# Substitutions in an antibody against peptidyl-prolyl cis-trans isomerase C

The binder covers a largely hydrophobic surface of peptidyl-prolyl cis-trans isomerase C, where leucine, methionine, phenylalanine and histidine side chains lie beside loops with exposed backbone and glutamines. The binder is an antibody variable fragment, and numbering is sequential along each chain. Nothing here is measured: every structure and every effect on binding is computed.

Target sequence: MSTIAASHILVEQKFEAEDLLKKLGEGESFADLAKKFSKCPSGQNGGQLGEFGKGQMVLPFEQAAFGLDVDQVSEPVQTQFGYHLILRTK

Starting antibody: VH: EVQLVQSGAEVKKPGSSVKVSCKASGGTFRLLVISWVRQAPGQGLEWMGGIDLIFGMANYAQKFQGRVTITADESTSTAYMELSSLRSEDTAVYYCARLFGGSDPGIASWGQGTLVTVSS VL: NFMLTQPHSVSESPGKTVTISCTRSSGSIGSNNVYWYQQRPGSAPTTVIYRNDERLSGVPDRFSGSIDSSSNSASLTISGLKTEDEADYYCQSGDDSTYALVFGGGTKLTVL

Predicted structure:
Amino acid sequence: MSTIAASHILVEQKFEAEDLLKKLGEGESFADLAKKFSKCPSGQNGGQLGEFGKGQMVLPFEQAAFGLDVDQVSEPVQTQFGYHLILRTK
Amino acid sequence: EVQLVQSGAEVKKPGSSVKVSCKASGGTFRLLVISWVRQAPGQGLEWMGGIDLIFGMANYAQKFQGRVTITADESTSTAYMELSSLRSEDTAVYYCARLFGGSDPGIASWGQGTLVTVSS
Amino acid sequence: NFMLTQPHSVSESPGKTVTISCTRSSGSIGSNNVYWYQQRPGSAPTTVIYRNDERLSGVPDRFSGSIDSSSNSASLTISGLKTEDEADYYCQSGDDSTYALVFGGGTKLTVL
């Protein structure tokens, strides 16, 4: 069973996720942005979710996360919880 | 496999709240998706909501939005469902249930159920 | 949003075969996996079939699940019926739009 690790930032609106992508492109830390802006409890730990395998995450998140290279950040991904930016870390 | 053990039966008055616990063992708690399903006497199964533990985020059936709160405590491997403003029609057996996964929304394990009786 | 419709009851003799249907009201039955649960009187449900046709560990091979696109339904088939199979049976699917679990109304199986 193959696993990956990821961090994420969860925001309510797509434009908020797009603004954070711009900040990331300007060199701001993913972990710092997660602490500041994420509405998910994991934000206090830099957005870290730990390791997970296929089947465990909601499908849109899974498809995006497993499609990333290590150190790549996704485009905004919508789930029932809002919009995610996903950083694959393993 | 994951085993789910729920708190004991409760008798409640209309207008009060109930909080049912669901302790998980035999798996990696932070990766579980826990749903809450109730069954009124002689009736079928009704989904109330659930919590995706990797996110720590809950979602609720529209019928229960505003009355139900689903939470979890990783340190005790326990999920909770709290139902407020109880009415007689809330008398039911309440089940916690562990899904196969977030992208696989069938139930792999069931708790034993908690009878909540709401009577004046 | 969709509903899953099951017959209220079915009955059959020991040793025979019974089929319990689960018909989806809108959208394709094949769009989402179907799961089946057994609930004996006074007990919590247990999972018997997952992902349309896979048996959970410990479930006898006389239980099987299937999908029929032409009738937009799923079926639970129990062959070689035993008196211990007398129970309520529920089908269930996930709803991709609301993330709800959608249950059928349940079927009481009587083994005469």

Each step modifies the parent sequence, meaning the best design so far, and is compared with it.

## 1. Heavy-chain Phe55Asn/Gly102Tyr

Heavy-chain Phe55, in CDR-H2, nestles among target His8, Leu49, Met57, Phe61, Phe81 and His84. Heavy-chain Gly102, in CDR-H3, forms backbone hydrogen bonds with target Gly55 and Gln56.

Binding-wise, the variant is predicted to be severely impaired. It has no reliable placement on the target. Losing a buried aromatic ring or crowding the glycine site could each be responsible. The parent sequence stays.

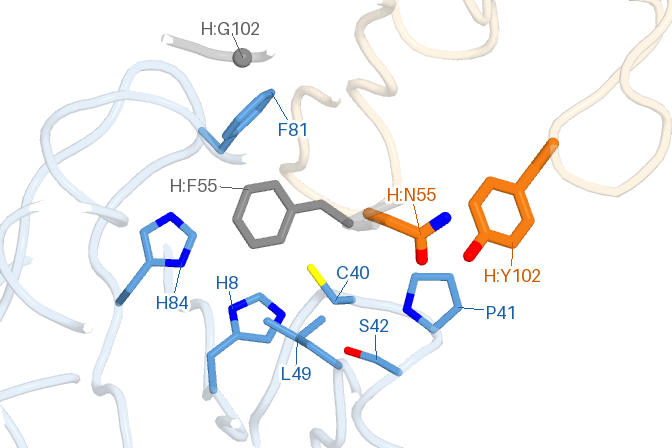
Heavy-chain Phe55Asn/Gly102Tyr, with old side chains in gray, new ones in orange, and target residues including His8, Leu49, Phe81 and His84 in blue. Each close-up shows one of several predicted models, with close polar atoms joined by dashes; the text counts only contacts that most of the models share.

## 2. Heavy-chain Ile54Trp/Phe100Asn

Heavy-chain Ile54, in CDR-H2, rests against target Leu49, Phe52 and Met57. Heavy-chain Phe100, in CDR-H3, only grazes target Gly55.

Given these substitutions, the model would expect diminished binding, and neither is kept. The tryptophan trades target Leu49 for Gln56, while the asparagine makes no lasting contact. Heavy-chain Arg30 loses its hydrogen bond to target Glu51, although heavy-chain Asn59 and light-chain Thr98 gain bonds to target Gln80. The larger ring may shift the antibody, but its effect is not isolated.

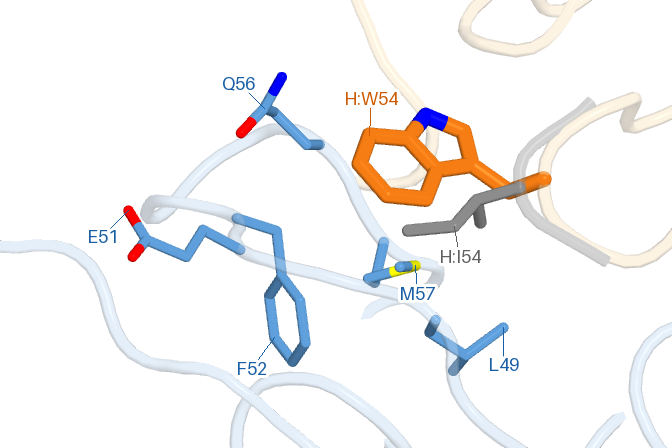
Heavy-chain Ile54Trp with target Leu49, Phe52, Gln56 and Met57.

## 3. Heavy-chain Asp52Tyr/Ser103Tyr

Heavy-chain Asp52, in CDR-H2, touches target Phe81. Heavy-chain Ser103, in CDR-H3, lies against target Leu59 and hydrogen-bonds to Glu62 and the backbone of Gly55 and Met57.

For this pair, the model expects binding to rise, and both enter the parent sequence. Heavy-chain Tyr52 reaches target Val58 as well as Phe81. Heavy-chain Tyr103 keeps the contacts with target Met57 and Leu59 but loses the serine's other bonds, and heavy-chain Gly102 releases target Gln56. An aromatic ring plausibly suits the nonpolar neighbors of position 52 better than a carboxylate, though either substitution could supply the gain.

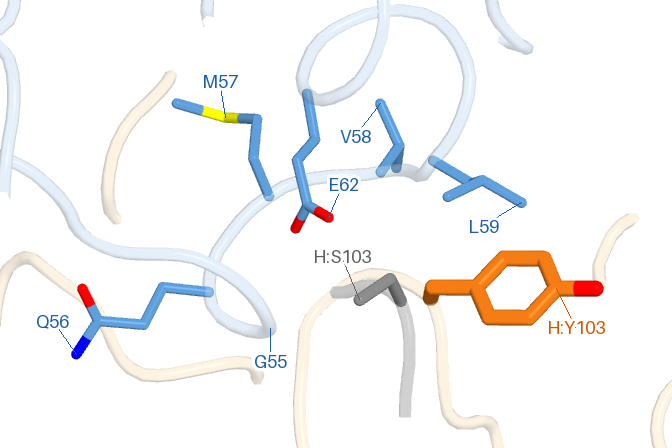
Heavy-chain Ser103Tyr with target Gly55, Met57, Leu59 and Glu62.

## 4. Light-chain Glu54Lys

Light-chain Glu54, in CDR-L2, has no persistent contact with the target.

Predicted binding of the Glu54Lys variant is improved, and it becomes the parent sequence. The lysine also stays off the target, while heavy-chain Tyr103 gains a hydrogen bond to target Glu62. The charge reversal may act indirectly, through electrostatics or loop positioning.

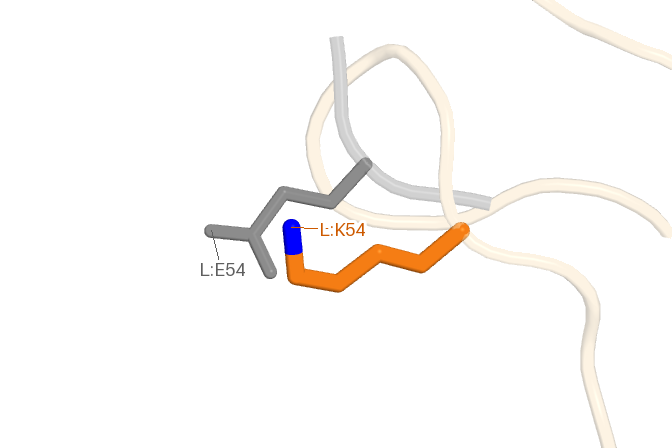
Light-chain Glu54Lys, with no target residue near enough to draw.

## 5. Heavy-chain Tyr52Phe

Heavy-chain Tyr52 lies against target Val58 and Phe81, and this substitution removes only its hydroxyl.

Given Tyr52Phe, the model would expect greatly diminished binding, so tyrosine stays. Phenylalanine touches the same residues. The hydroxyl appears to matter, but these contacts do not show why.

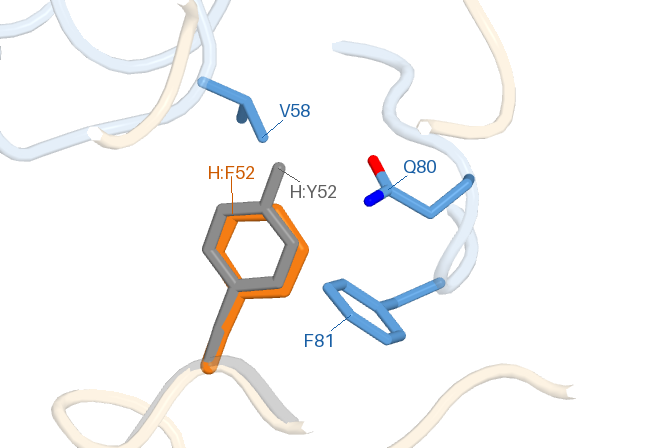
Heavy-chain Tyr52Phe with target Val58, Gln80 and Phe81.

## 6. Light-chain Gly94Leu

Light-chain Gly94, in CDR-L3, makes no regular contact with the target.

For Gly94Leu, the model expects binding to fall sharply, and glycine is retained. Leucine does not engage the target either. Heavy-chain Tyr52 gains a hydrogen bond to target Gln80, while heavy-chain Tyr103 exchanges its bond to target Glu62 for a backbone bond to target Met57. The added bulk may disturb neighboring loops, though the contacts hardly explain so large a drop.

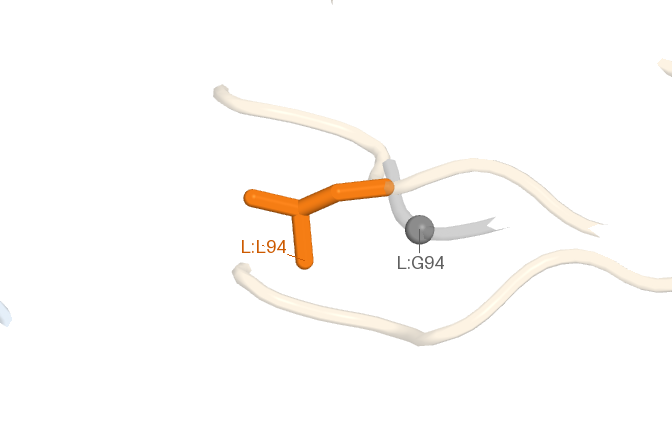
Light-chain Gly94Leu, with no target residue within drawing range.

## 7. Heavy-chain Leu31Lys/Tyr103Pro

Heavy-chain Leu31, in CDR-H1, touches target Gln56. Heavy-chain Tyr103 covers target Gly55, Leu59 and Glu62, hydrogen-bonding to the last.

Binding-wise, this variant is modelled as heavily impaired, and it is dropped. The lysine still meets target Gln56, and the proline meets Gly55 and Leu59 but loses Glu62. Heavy-chain Ile54 also leaves target Leu49. Proline cannot donate a hydrogen bond and restricts the backbone, which probably suits this loop poorly, although the lysine may contribute.

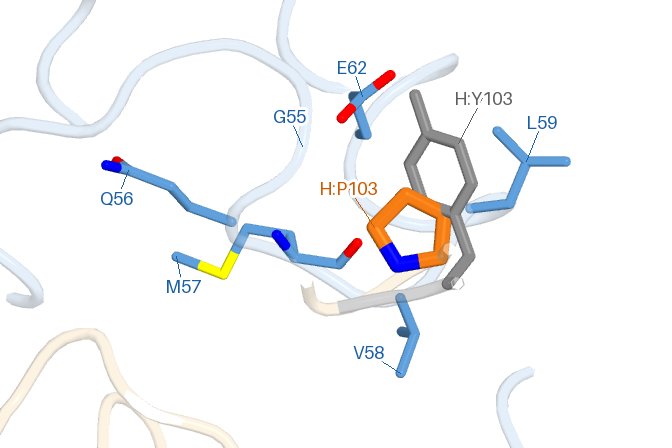
Heavy-chain Tyr103Pro with target Gly55, Met57, Leu59 and Glu62.

## 8. Heavy-chain Leu31Ile/Gly102Ile

Heavy-chain Leu31 leans on target Gln56, and heavy-chain Gly102 shares a backbone hydrogen bond with target Gly55.

Given both isoleucines, the model would expect much weaker binding, so the parent sequence stands. No dependable bound arrangement emerges. As in step 1, a bulky replacement for glycine may keep the backbones apart, but again another substitution accompanies it.

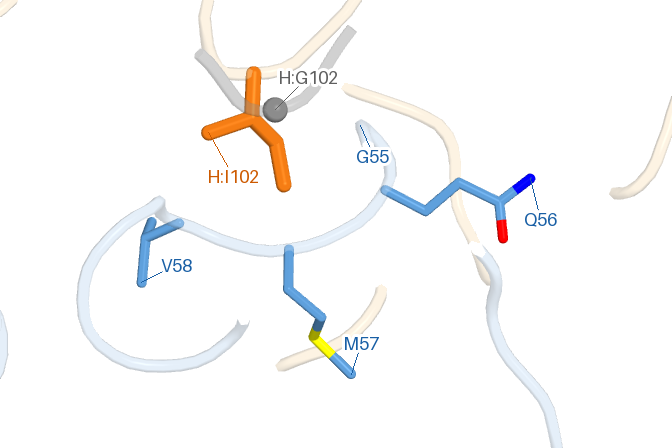
Heavy-chain Gly102Ile with target Gly55, Gln56, Met57 and Val58.

## 9. Heavy-chain Tyr103Asn

Heavy-chain Tyr103 sits against target Gly55, Leu59 and Glu62, with a hydrogen bond to Glu62.

For Tyr103Asn, the model expects binding to rise, and it is carried forward. Asparagine still touches target Gly55 and Leu59, keeps the Glu62 bond, and adds backbone-to-backbone bonds with Gly55 and Met57. Heavy-chain Gly102 regains its bond to target Gln56. At target Gln80, heavy-chain Asn59 makes contact and heavy-chain Tyr52 forms a hydrogen bond, suggesting a role for the hydroxyl removed in step 5. The smaller polar side chain probably lets CDR-H3 settle along the target backbone while still reaching the glutamate.

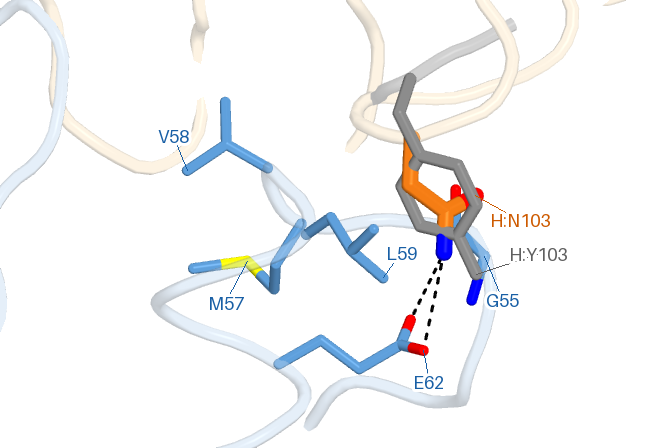
Heavy-chain Tyr103Asn with target Gly55, Met57, Leu59 and Glu62.

## 10. Heavy-chain Asn103Tyr/light-chain Leu56Pro

Heavy-chain Asn103 bonds to target Gly55, Met57 and Glu62 and touches Leu59. Light-chain Leu56, in CDR-L2, has no stable target contact.

In predicted binding, the variant is impaired, and it is set aside. Tyrosine lies over target Gly55, Val58, Leu59 and Glu62 without hydrogen bonds. Heavy-chain Gly102 loses its bond to target Gln56, and heavy-chain Asn59 leaves target Gln80. This largely reverses step 9, though a cost from the proline cannot be excluded.

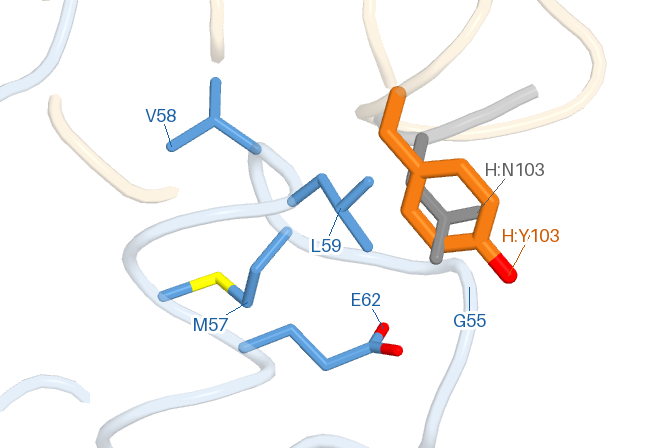
Heavy-chain Asn103Tyr with target Gly55, Val58, Leu59 and Glu62.

## 11. Heavy-chain Arg30Phe/Phe55Thr

Heavy-chain Arg30, in CDR-H1, hydrogen-bonds to the backbone of target Leu49 and Glu51. Heavy-chain Phe55 fills the pocket around target His8, Leu49 and Phe81.

Given this pair, the model would expect severely diminished binding, and neither is kept. The antibody finds no convincing position on the target. Phenylalanine cannot reproduce arginine's bonds, and threonine is probably too small for the pocket, so both may contribute.

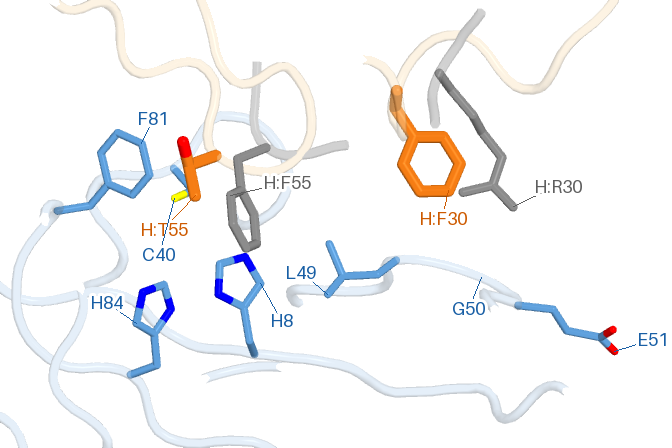
Heavy-chain Arg30Phe/Phe55Thr with target His8, Leu49, Glu51, Phe81 and His84.

## 12. Heavy-chain Arg30Gln

Heavy-chain Arg30, bonded to the backbone of target Leu49 and Glu51, now changes alone.

For Arg30Gln, the model expects binding to fall, so arginine remains. Glutamine holds no lasting contact with the target. Although it can donate hydrogen bonds, it is shorter and uncharged, and probably cannot span the gap to this strand.

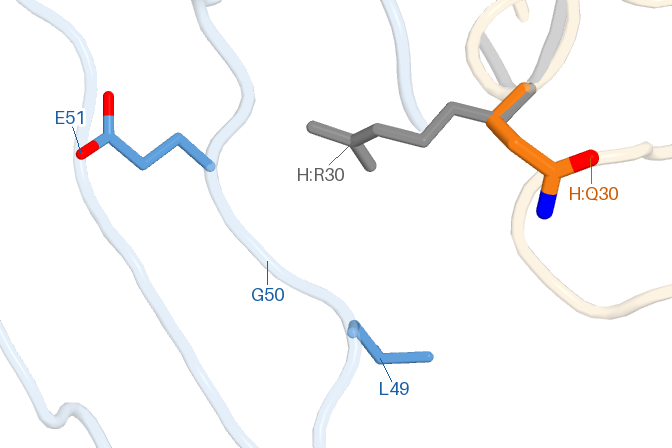
Heavy-chain Arg30Gln with target Leu49, Gly50 and Glu51.

## 13. Heavy-chain Leu31Thr/light-chain Tyr99Gln

Heavy-chain Leu31 touches target Gln56, and light-chain Tyr99, in CDR-L3, rests on target Gln80.

Binding-wise, the variant is computed to be impaired, and the parent sequence stays. Both new residues keep the same partners. Smaller, more polar side chains may cover the target glutamines less fully, but the contacts do not identify a cause.

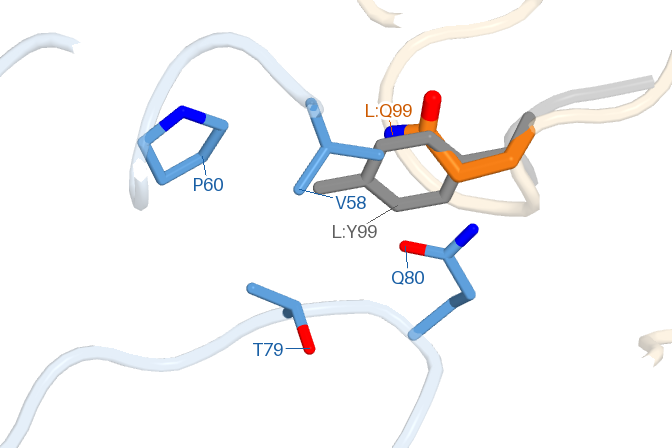
Light-chain Tyr99Gln with target Val58, Pro60, Thr79 and Gln80.

## 14. Heavy-chain Met57Val

Heavy-chain Met57, in CDR-H2, reaches target Leu10, Cys40, Pro41 and Phe81.

Given Met57Val, the model would expect greatly reduced binding, and methionine is retained. Valine touches only target Phe81. Heavy-chain Leu31 and Ile54 lose contact with target Gln56 and Phe52 respectively, and heavy-chain Tyr52 loses its bond to target Gln80. A short, branched side chain apparently cannot replace methionine's flexible reach, and the wider interface seems to loosen.

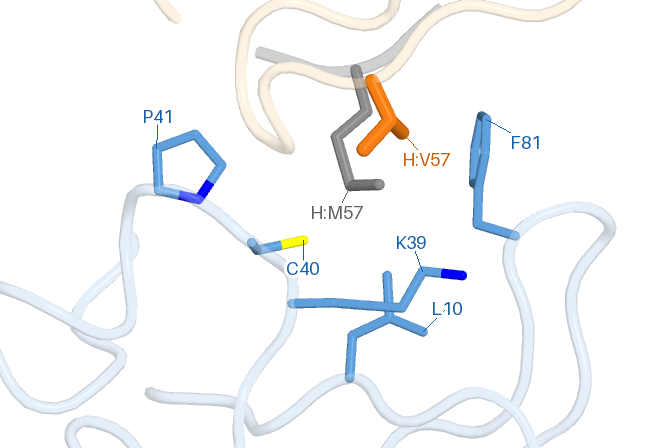
Heavy-chain Met57Val with target Leu10, Cys40, Pro41 and Phe81.

## 15. Heavy-chain Gly102Asp/light-chain Tyr99His

Heavy-chain Gly102 pairs with the backbone of target Gly55 and Gln56, while light-chain Tyr99 touches target Gln80.

For this pair, the model expects binding to fall steeply, and neither is kept. Histidine still meets target Gln80, to which heavy-chain Asn59 gains a hydrogen bond, but aspartate disengages from the target. Heavy-chain Asn103 loses its backbone bond to target Met57, and heavy-chain Ile54 leaves target Phe52. Disrupted backbone pairing is a plausible cause, although the histidine's share is unknown.

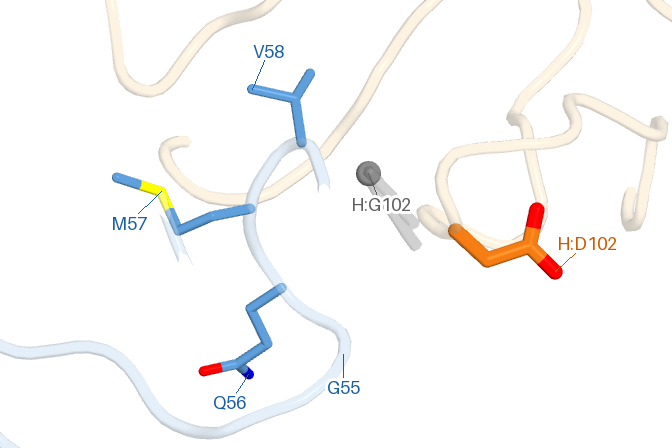
Heavy-chain Gly102Asp with target Gly55, Gln56, Met57 and Val58.

## The resulting design

The best design carries heavy-chain Asp52Tyr/Ser103Asn and light-chain Glu54Lys. It is predicted to bind far better than the starting antibody, with a confidently modelled interface.

Final antibody: VH: EVQLVQSGAEVKKPGSSVKVSCKASGGTFRLLVISWVRQAPGQGLEWMGGIYLIFGMANYAQKFQGRVTITADESTSTAYMELSSLRSEDTAVYYCARLFGGNDPGIASWGQGTLVTVSS VL: NFMLTQPHSVSESPGKTVTISCTRSSGSIGSNNVYWYQQRPGSAPTTVIYRNDKRLSGVPDRFSGSIDSSSNSASLTISGLKTEDEADYYCQSGDDSTYALVFGGGTKLTVL

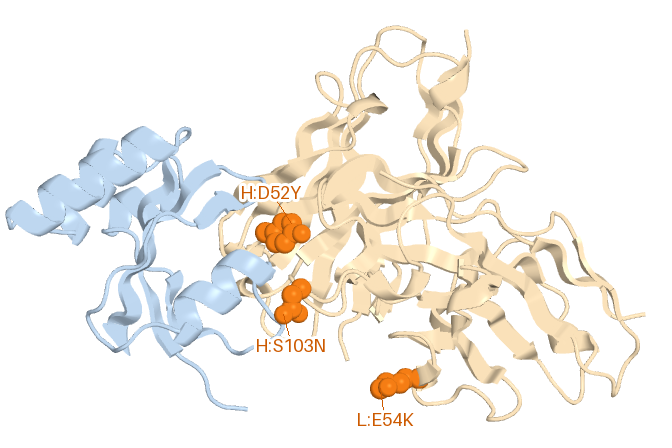
The whole final complex, with the target in pale blue, the binder in pale orange, and side chains that differ from the start as orange spheres.

## What this target wants from a binder

The predictions favor a hydrophobic center built from heavy-chain CDR-H2: aromatic Phe55 in the pocket, compact Ile54 beside it, and long, flexible Met57 reaching target Leu10 and Pro41. Heavy-chain position 52 favors tyrosine, with its ring against target Val58 and Phe81 and its hydroxyl available to Gln80.

Around that center, they favor hydrogen bonds to exposed target backbone, supplied by long, charged heavy-chain Arg30, unobstructed heavy-chain Gly102, and small, polar heavy-chain Asn103, which also reaches target Glu62. Heavy-chain Leu31 and light-chain Tyr99 cover the flanking glutamines. Away from direct contact, light-chain Lys54 and Gly94 are preferred.

Single substitutions argue against valine at heavy-chain 57, glutamine at heavy-chain 30, removing the hydroxyl at heavy-chain 52, and leucine at light-chain 94. Less certainly, because the evidence comes from paired substitutions, the predictions also disfavor small polar residues at heavy-chain 55, tryptophan at heavy-chain 54, proline at heavy-chain 103, and bulky or charged replacements for heavy-chain Gly102.